Mutating a nanobody against a DUF5615 family PIN-like protein

The target was a DUF5615 family PIN-like protein from a Flavobacteriales bacterium.

Target sequence: MKFLVDVCLSREVAGAVAAAQGNCLHWLAIGPDNARDSEIMAWCTTNDHVLITADQDFGSILKYTGAKGPSVILLRTPDHAPATVVPLVLDVIERFAKELKDGCLIAVDERAARLRRLPIE

Starting nanobody, numbered sequentially along the chain: QVQLQESGGGLVQAGGSLRLSCAGSGRTSGIQVMAWFRQAPGKEREFVSSILRSSGTTVYRDSVKGRFTIARDNAANAVYLQMNSLKPEDTAVYYCAAWDALEQTRYWGQGTQVTVSS

Here is the predicted structure of the unmutated complex.
């Protein structure tokens, strides 16, 4: 399973996911820093990547468009430091691998992970 | 590490074409993305185009879409940028870049000058 880390999260997050899962890119390796959210999502769909982001707009886009993908791991933590984010991301990937392959939105913070299957209706 | 060598820059009139080449050598096993960036005098380095080595999927800066084409040759560890319909605002030093996803490191070439006269 392949992962893409959005610009709002550090390259260290992408490195930790790559070390654990074998395949993770950061958006700045691929595209401009001012890319539209729709462009990042389209890239993820075309290249079969799960999007890891802290940008709440991706959840809203999935809901508004009724899209079947990409799967999104949405961080709802108070800070986005790797020490905060990496354990949560790796836990979600391990626990929800099947759902992430099938298409879902997972909102996660330090207390819970909340899953919604795509498309969101 | 990875060493990157650009070539193909030069002076061209507006509306003309150039083809940039970038040859990679050294350890390339972790390189997943090849890209072109450019830097005009007094400006920050900006993204131009990228290509994913595995699938060949490309990304372009909006201002170059339809005019520039990135291509790869994985066996040669090379990337190319075909630049058509060149404009004076394309004048810059063009840099090849390679992204190692495991090391989280981007490697840069030394750059090649492209000058587009009106």
């Amino acid at each position: 399973m392949k992962f893409l880390v959005d610009v709002c999260l550090s390259r260290e997050v992408a490195g930790a996911v790559a070390a654990a899962q074998g395949n993770c890119l950061h958006w700045l390796a691929i595209g401009p820093d001012n890319a539209r959210d729709s462009e990042i999502m389209a890239w993820c769909t075309t290249n079969d990547h799960v999007l890891i982001t802290a940008d709440q707009d991706f959840g809203s886009i999935l809901k508004y468009t009724g899209a079947k993908g990409p799967s999104v791991i949405l961080l709802r933590t108070p800070d986005h430091a790797p020490a905060t984010v990496v354990p949560l991301v790796l836990d979600v990937i391990e626990r929800f691998a099947k759902e992430l392959k099938d298409g879902c939105l997972i909102a996660v913070d330090e207390r819970a992970a909340r899953l919604r299957r795509l498309p969101i209706e | 590490q990875v060493q990157l060598q650009e070539s193909g820059g030069g002076l061209v009139q507006a509306g003309g074409s150039l083809r940039l080449s970038c040859a990679g050598s050294g350890r390339t096993s972790g390189i997943q993305v090849m890209a072109w960036f450019r830097q005009a005098p007094g400006k920050e380095r900006e993204f131009v185009s990228s290509i994913l080595r595995s699938s060949g999927t490309t990304v372009y800066r909006d201002s170059v879409k339809g005019r520039f084409t990135i291509a790869r040759d994985n066996a040669a560890n090379a990337v190319y940028l075909q630049m058509n319909s060149l404009k004076p605002e394309d004048t810059a030093v063009y840099y090849c870049a390679a992204w190692d996803a495991l090391e989280q490191t981007r490697y840069w070439g030394q750059g090649t000058q492209v000058t587009v006269s009106s």

All structures and outcomes described here came from computation, and none was measured in an experiment.

The first candidate, G30S, strengthened predicted binding and became the parent. Neither glycine nor serine at this CDR1 position made steady contact with the target. Elsewhere, the binder's Gln104 gained a hydrogen bond to the backbone of target Cys24, and its Lys65 no longer sat near the like charge of target Arg36. Any benefit therefore seems indirect.

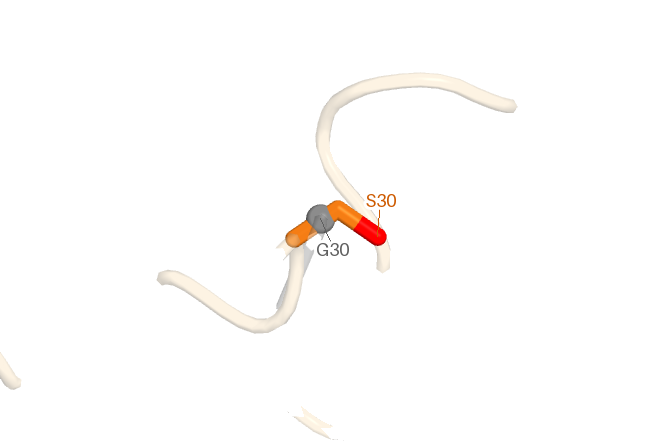
G30S, with the old residue in gray and the new in orange; target residues, blue in other close-ups, are too distant to be drawn. These views use one predicted model apiece and draw its polar contacts as dashes; the discussion ignores those that don't recur across predictions.

With R106E in CDR3, predicted binding was weaker. Arginine had hydrogen-bonded to the backbone of target Leu28, whereas glutamate formed a salt bridge with target Arg11. Meanwhile the binder's Trp99 lost its packing against Arg11, and Gln104 lost its contacts with target Ala14 and Cys24. The new charge pair may have come at their expense.

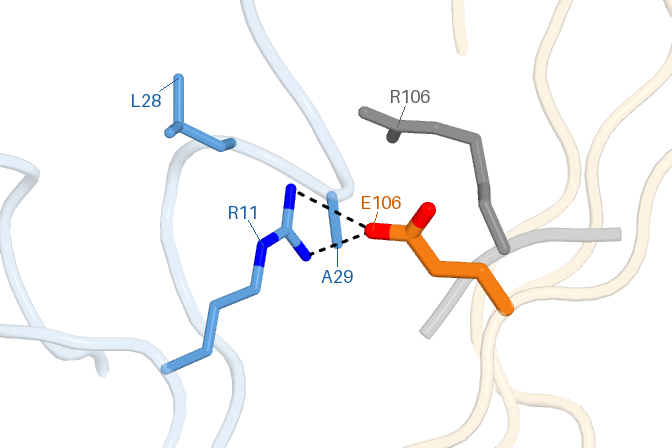
R106E beside target Arg11, Leu28 and Ala29.

S50R made predicted binding far weaker. In the parent, this CDR2 serine rested against target Ile30 and hydrogen-bonded to its backbone. The arginine variant could not be placed reliably on the target, which suggests that a long, charged side chain did not fit there.

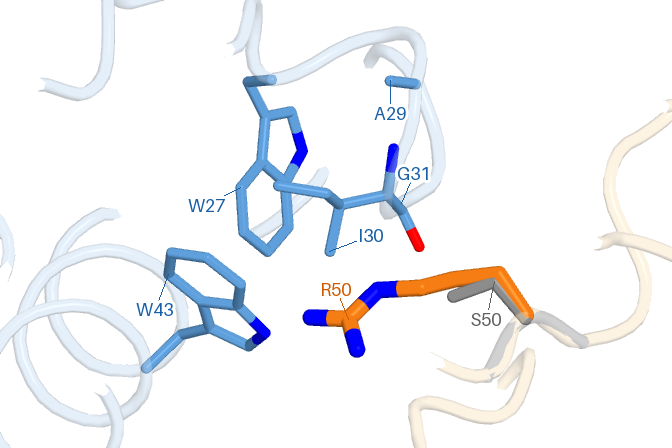
S50R laid onto the parent's pose, near target Trp27, Ala29, Ile30, Gly31 and Trp43.

L52N, also in CDR2, led to a large drop in predicted binding. Leucine had packed against target Trp43. With asparagine the nanobody adopted a different pose, in which the new side chain only grazed target Glu12. Swapping a hydrophobic group for a polar amide probably removed an anchor.

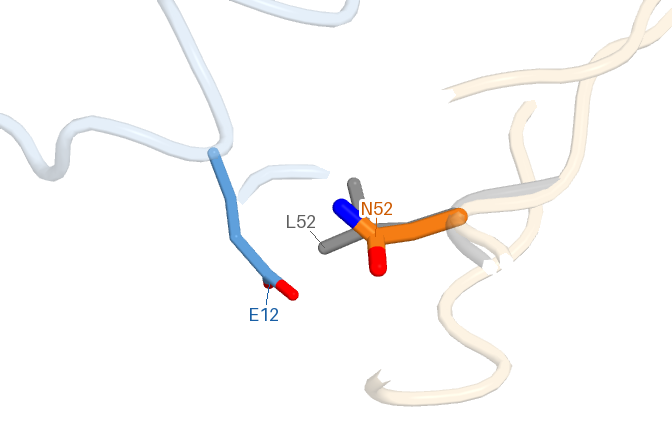
L52N near target Glu12, with the parent laid onto the new pose.

Predicted binding was much weaker for W99Y. The CDR3 tryptophan had spanned target Arg11, His26 and Ala29. Tyrosine kept Ala29 and picked up Leu25 but lost the other two, so its smaller ring apparently could not stand in for the broad indole.

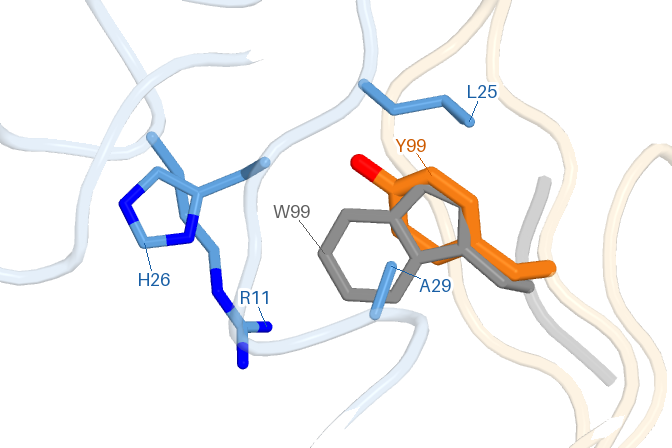
W99Y among target Arg11, Leu25, His26 and Ala29.

The next candidate, Q104M, sharply weakened predicted binding. Glutamine had lain against Ala14 and Gly15 in a target helix while hydrogen-bonding to the backbone of Cys24 in a strand. Methionine packed against target Arg11 and Gly15, but it has no amide, and the missing hydrogen bond was a likely cost.

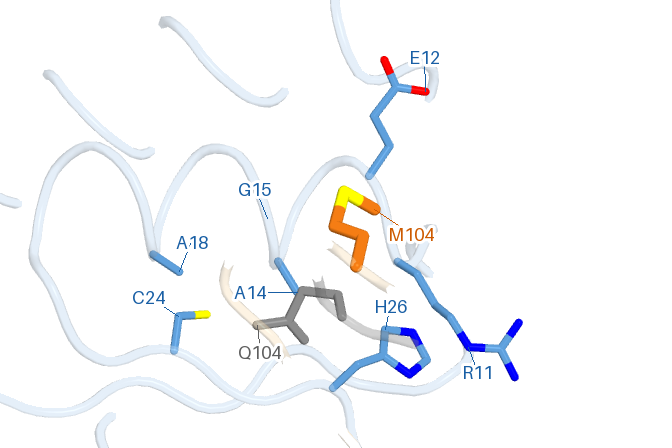
Q104M with target residues including Arg11, Ala14, Gly15 and Cys24.

R106H gave stronger predicted binding and joined G30S in the parent. Histidine gave up the arginine's hydrogen bond to target Leu28 and only brushed Leu28 and Ala29. However, the binder's Gln104 gained a further hydrogen bond, to the backbone of target His26. The shorter side chain may have let CDR3 settle more favorably.

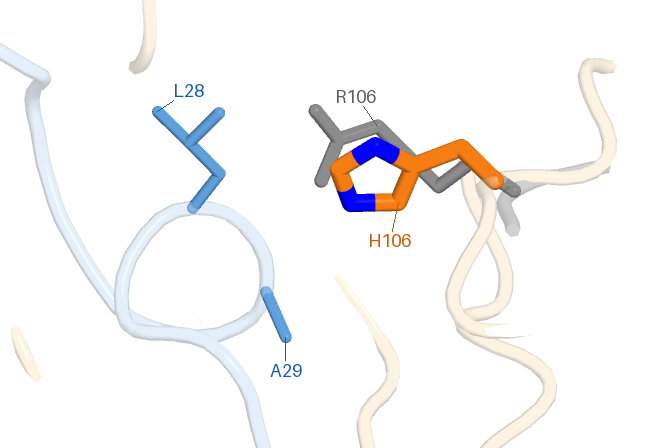
R106H next to target Leu28 and Ala29.

On this new parent, W99L left predicted binding far weaker. Of the tryptophan's target partners, Arg11, His26 and Ala29, leucine retained only Ala29, and the bond from binder Gln104 to target His26 disappeared too. New packing elsewhere evidently did not compensate. As with tyrosine, a smaller side chain seemed unable to cover this patch.

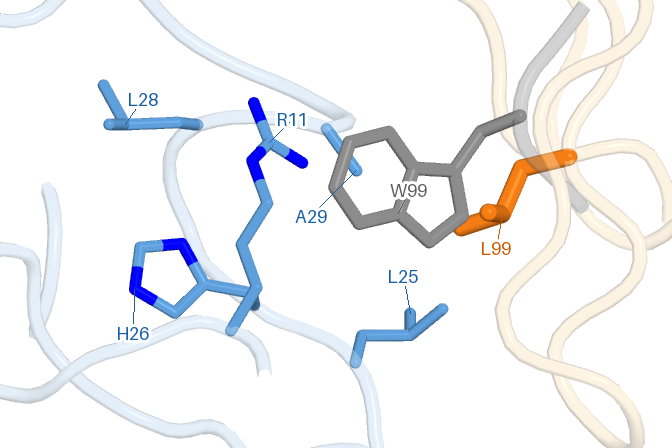
W99L with target Arg11, Leu25, His26, Leu28 and Ala29.

Q104E greatly weakened predicted binding. Glutamate packed against target Gly15 and hydrogen-bonded to its backbone, but the contact with Ala14 and the bonds to Cys24 and His26 were gone. Glutamine can both donate and accept hydrogen bonds, while charged glutamate only accepts them. Together with the methionine result, this points to the amide as the important feature.

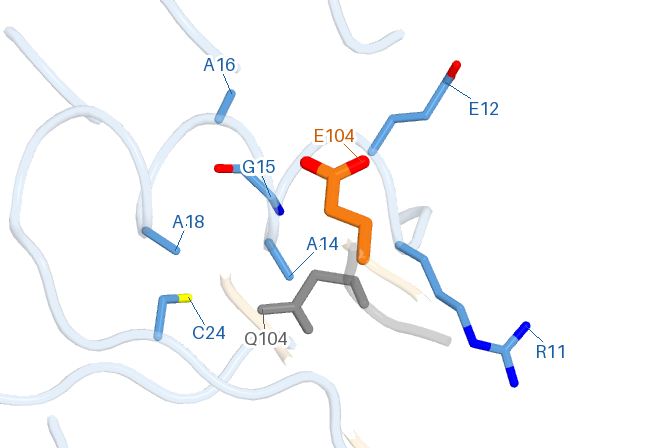
Q104E with target residues including Ala14, Gly15, Ala18 and Cys24.

The A101Y candidate was predicted to bind more weakly. This CDR3 alanine had only skimmed target Ala18, Cys24 and Leu25, and tyrosine made similarly faint contact with Ala18, Gly22 and Cys24. The ring found no firm packing, though the contacts do not clearly explain the loss.

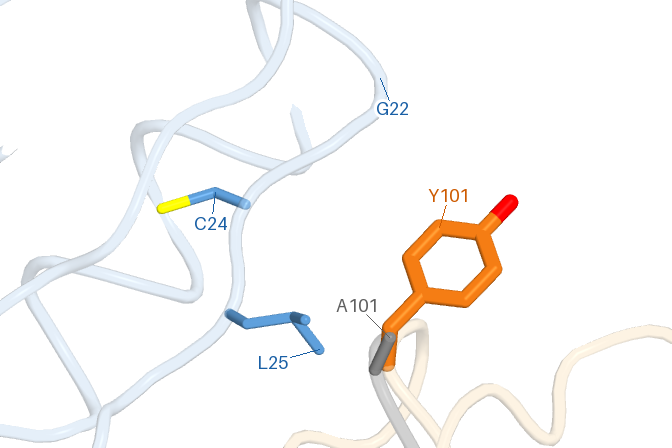
A101Y near target Gly22, Cys24 and Leu25.

Predicted binding grew stronger with L52Y, which was carried forward alongside G30S and R106H. Tyrosine preserved the leucine's packing against target Trp43 and also reached Asn47 and His49. Elsewhere, binder Lys65 gained a salt bridge to target Glu39, while binder Thr57 stopped packing against Asn47. Given the asparagine result, this site appears to reward a large side chain with ample nonpolar surface.

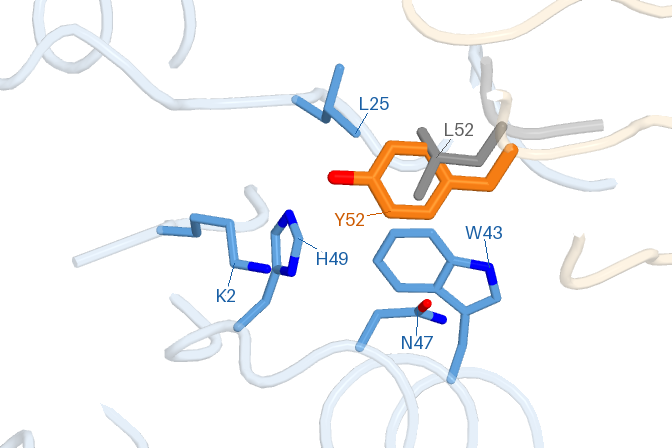
L52Y among target Lys2, Leu25, Trp43, Asn47 and His49.

Q32S left predicted binding about the same and was not kept. The CDR1 glutamine had packed against target Leu25, which serine scarcely reached. The binder's Tyr52 picked up contact with Leu25, perhaps making up the difference.

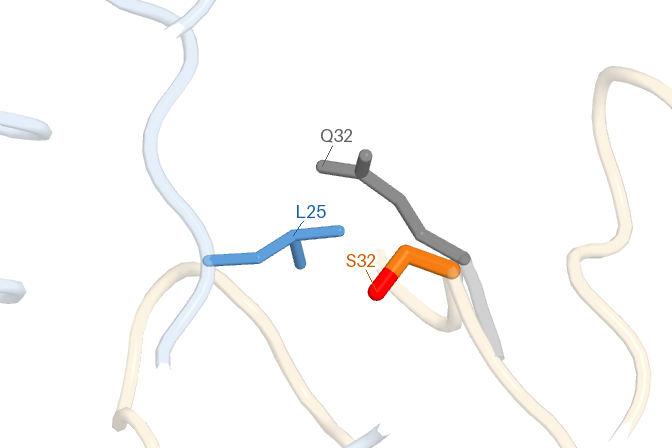
Q32S beside target Leu25.

For S50L, predicted binding was far weaker. No reliable pose emerged to replace the one in which serine hydrogen-bonded to the backbone of target Ile30. Both a charged and a hydrophobic replacement had now had this effect, suggesting a need for small size, the hydroxyl, or both.

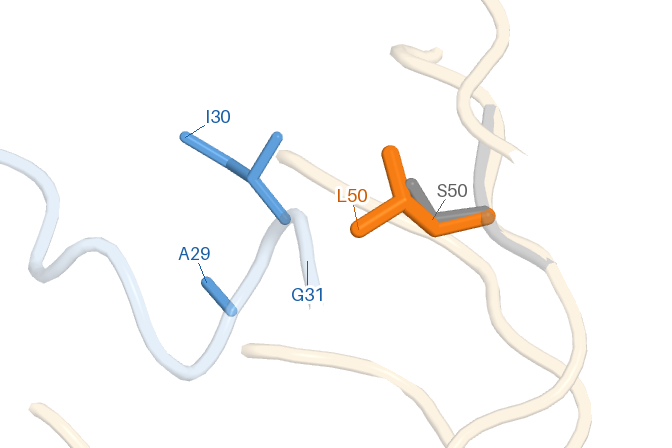
S50L laid onto the parent's pose, near target Ala29, Ile30 and Gly31.

V33M in CDR1 weakened predicted binding. Valine had touched target Leu25, Ala29 and Ile30, and methionine held only the latter two. A compact, branched side chain may suit this hydrophobic patch better than a long, flexible one.

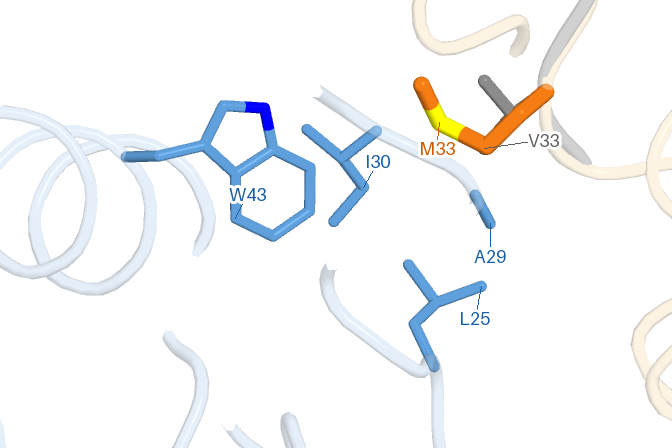
V33M with target Leu25, Ala29, Ile30 and Trp43.

V59I made little difference to predicted binding, so the parent stayed. The CDR2 valine had made only glancing contact with target Ile30, Gly31, Pro32 and Trp43, whereas isoleucine packed against Trp27, Glu39 and Trp43. Target Glu39 lost both its salt bridge to binder Lys65 and its unfavorable proximity to binder Asp62. These changes may have cancelled out.

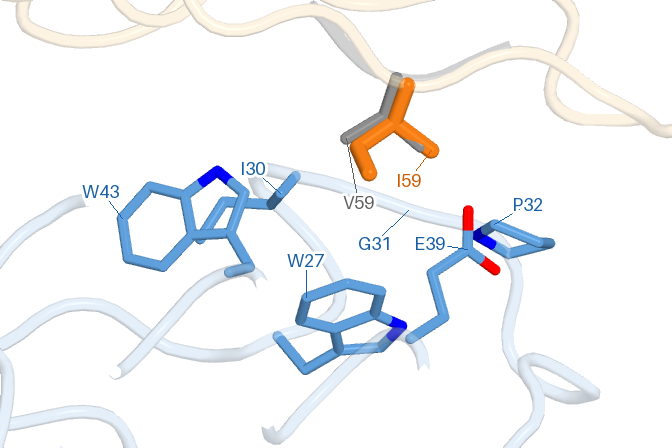
V59I among target Trp27, Ile30, Gly31, Pro32, Glu39 and Trp43.

With V33I, predicted binding was essentially unchanged, and the mutation was not retained. Isoleucine covered target Leu25, Ala29 and Ile30 just as valine had, although binder Gln32 lost its packing against Leu25. This fits the idea that a branched hydrophobic residue suits the position.

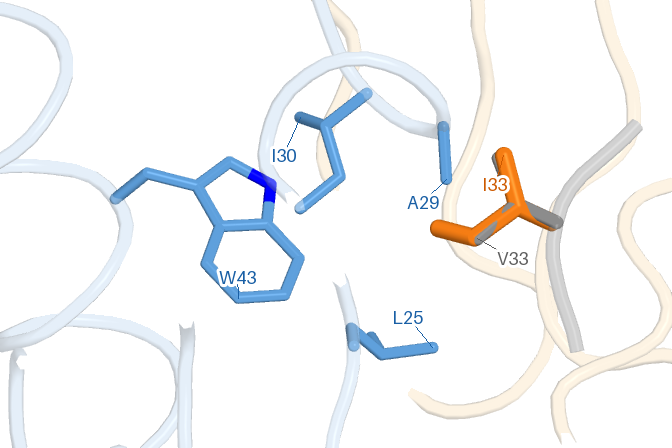
V33I with target Leu25, Ala29, Ile30 and Trp43.

The best design overall was G30S+L52Y+R106H, with a confidently modelled interface and far stronger predicted binding than the starting nanobody.

Final sequence: QVQLQESGGGLVQAGGSLRLSCAGSGRTSSIQVMAWFRQAPGKEREFVSSIYRSSGTTVYRDSVKGRFTIARDNAANAVYLQMNSLKPEDTAVYYCAAWDALEQTHYWGQGTQVTVSS

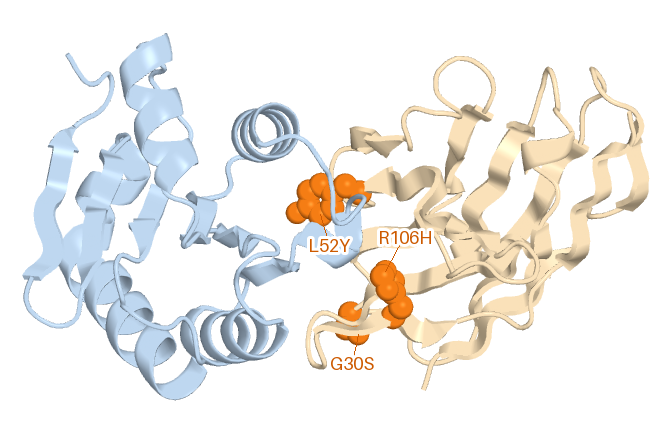
The final complex, with the target in pale blue, the binder in pale orange and the side chains of G30S+L52Y+R106H as orange spheres.

Against this target, the predictions favor an interface carried by binder positions 33, 50, 52, 99 and 104. In CDR3, they call for a broad tryptophan at 99 over target Arg11, His26 and Ala29, and a glutamine at 104 to hydrogen-bond with the backbone of target Cys24 and His26. In CDR2, they favor a small serine at 50 against target Ile30 and a tyrosine at 52 across target Trp43, Asn47 and His49. Position 33 suits valine or isoleucine. Serine at 30 and histidine at 106 are also preferred, probably for indirect reasons, while 32 and 59 tolerated the changes tried. The binder's Phe47, Ser55, Thr57 and Thr105 also made contacts but were never varied.

The predictions argue against bulk at 50, a small polar residue at 52, smaller side chains at 99, loss of the amide at 104, methionine at 33, tyrosine at 101 and glutamate at 106. A new salt bridge or extra packing did not improve predicted binding when it came with the loss of Gln104's hydrogen bonds to the target backbone.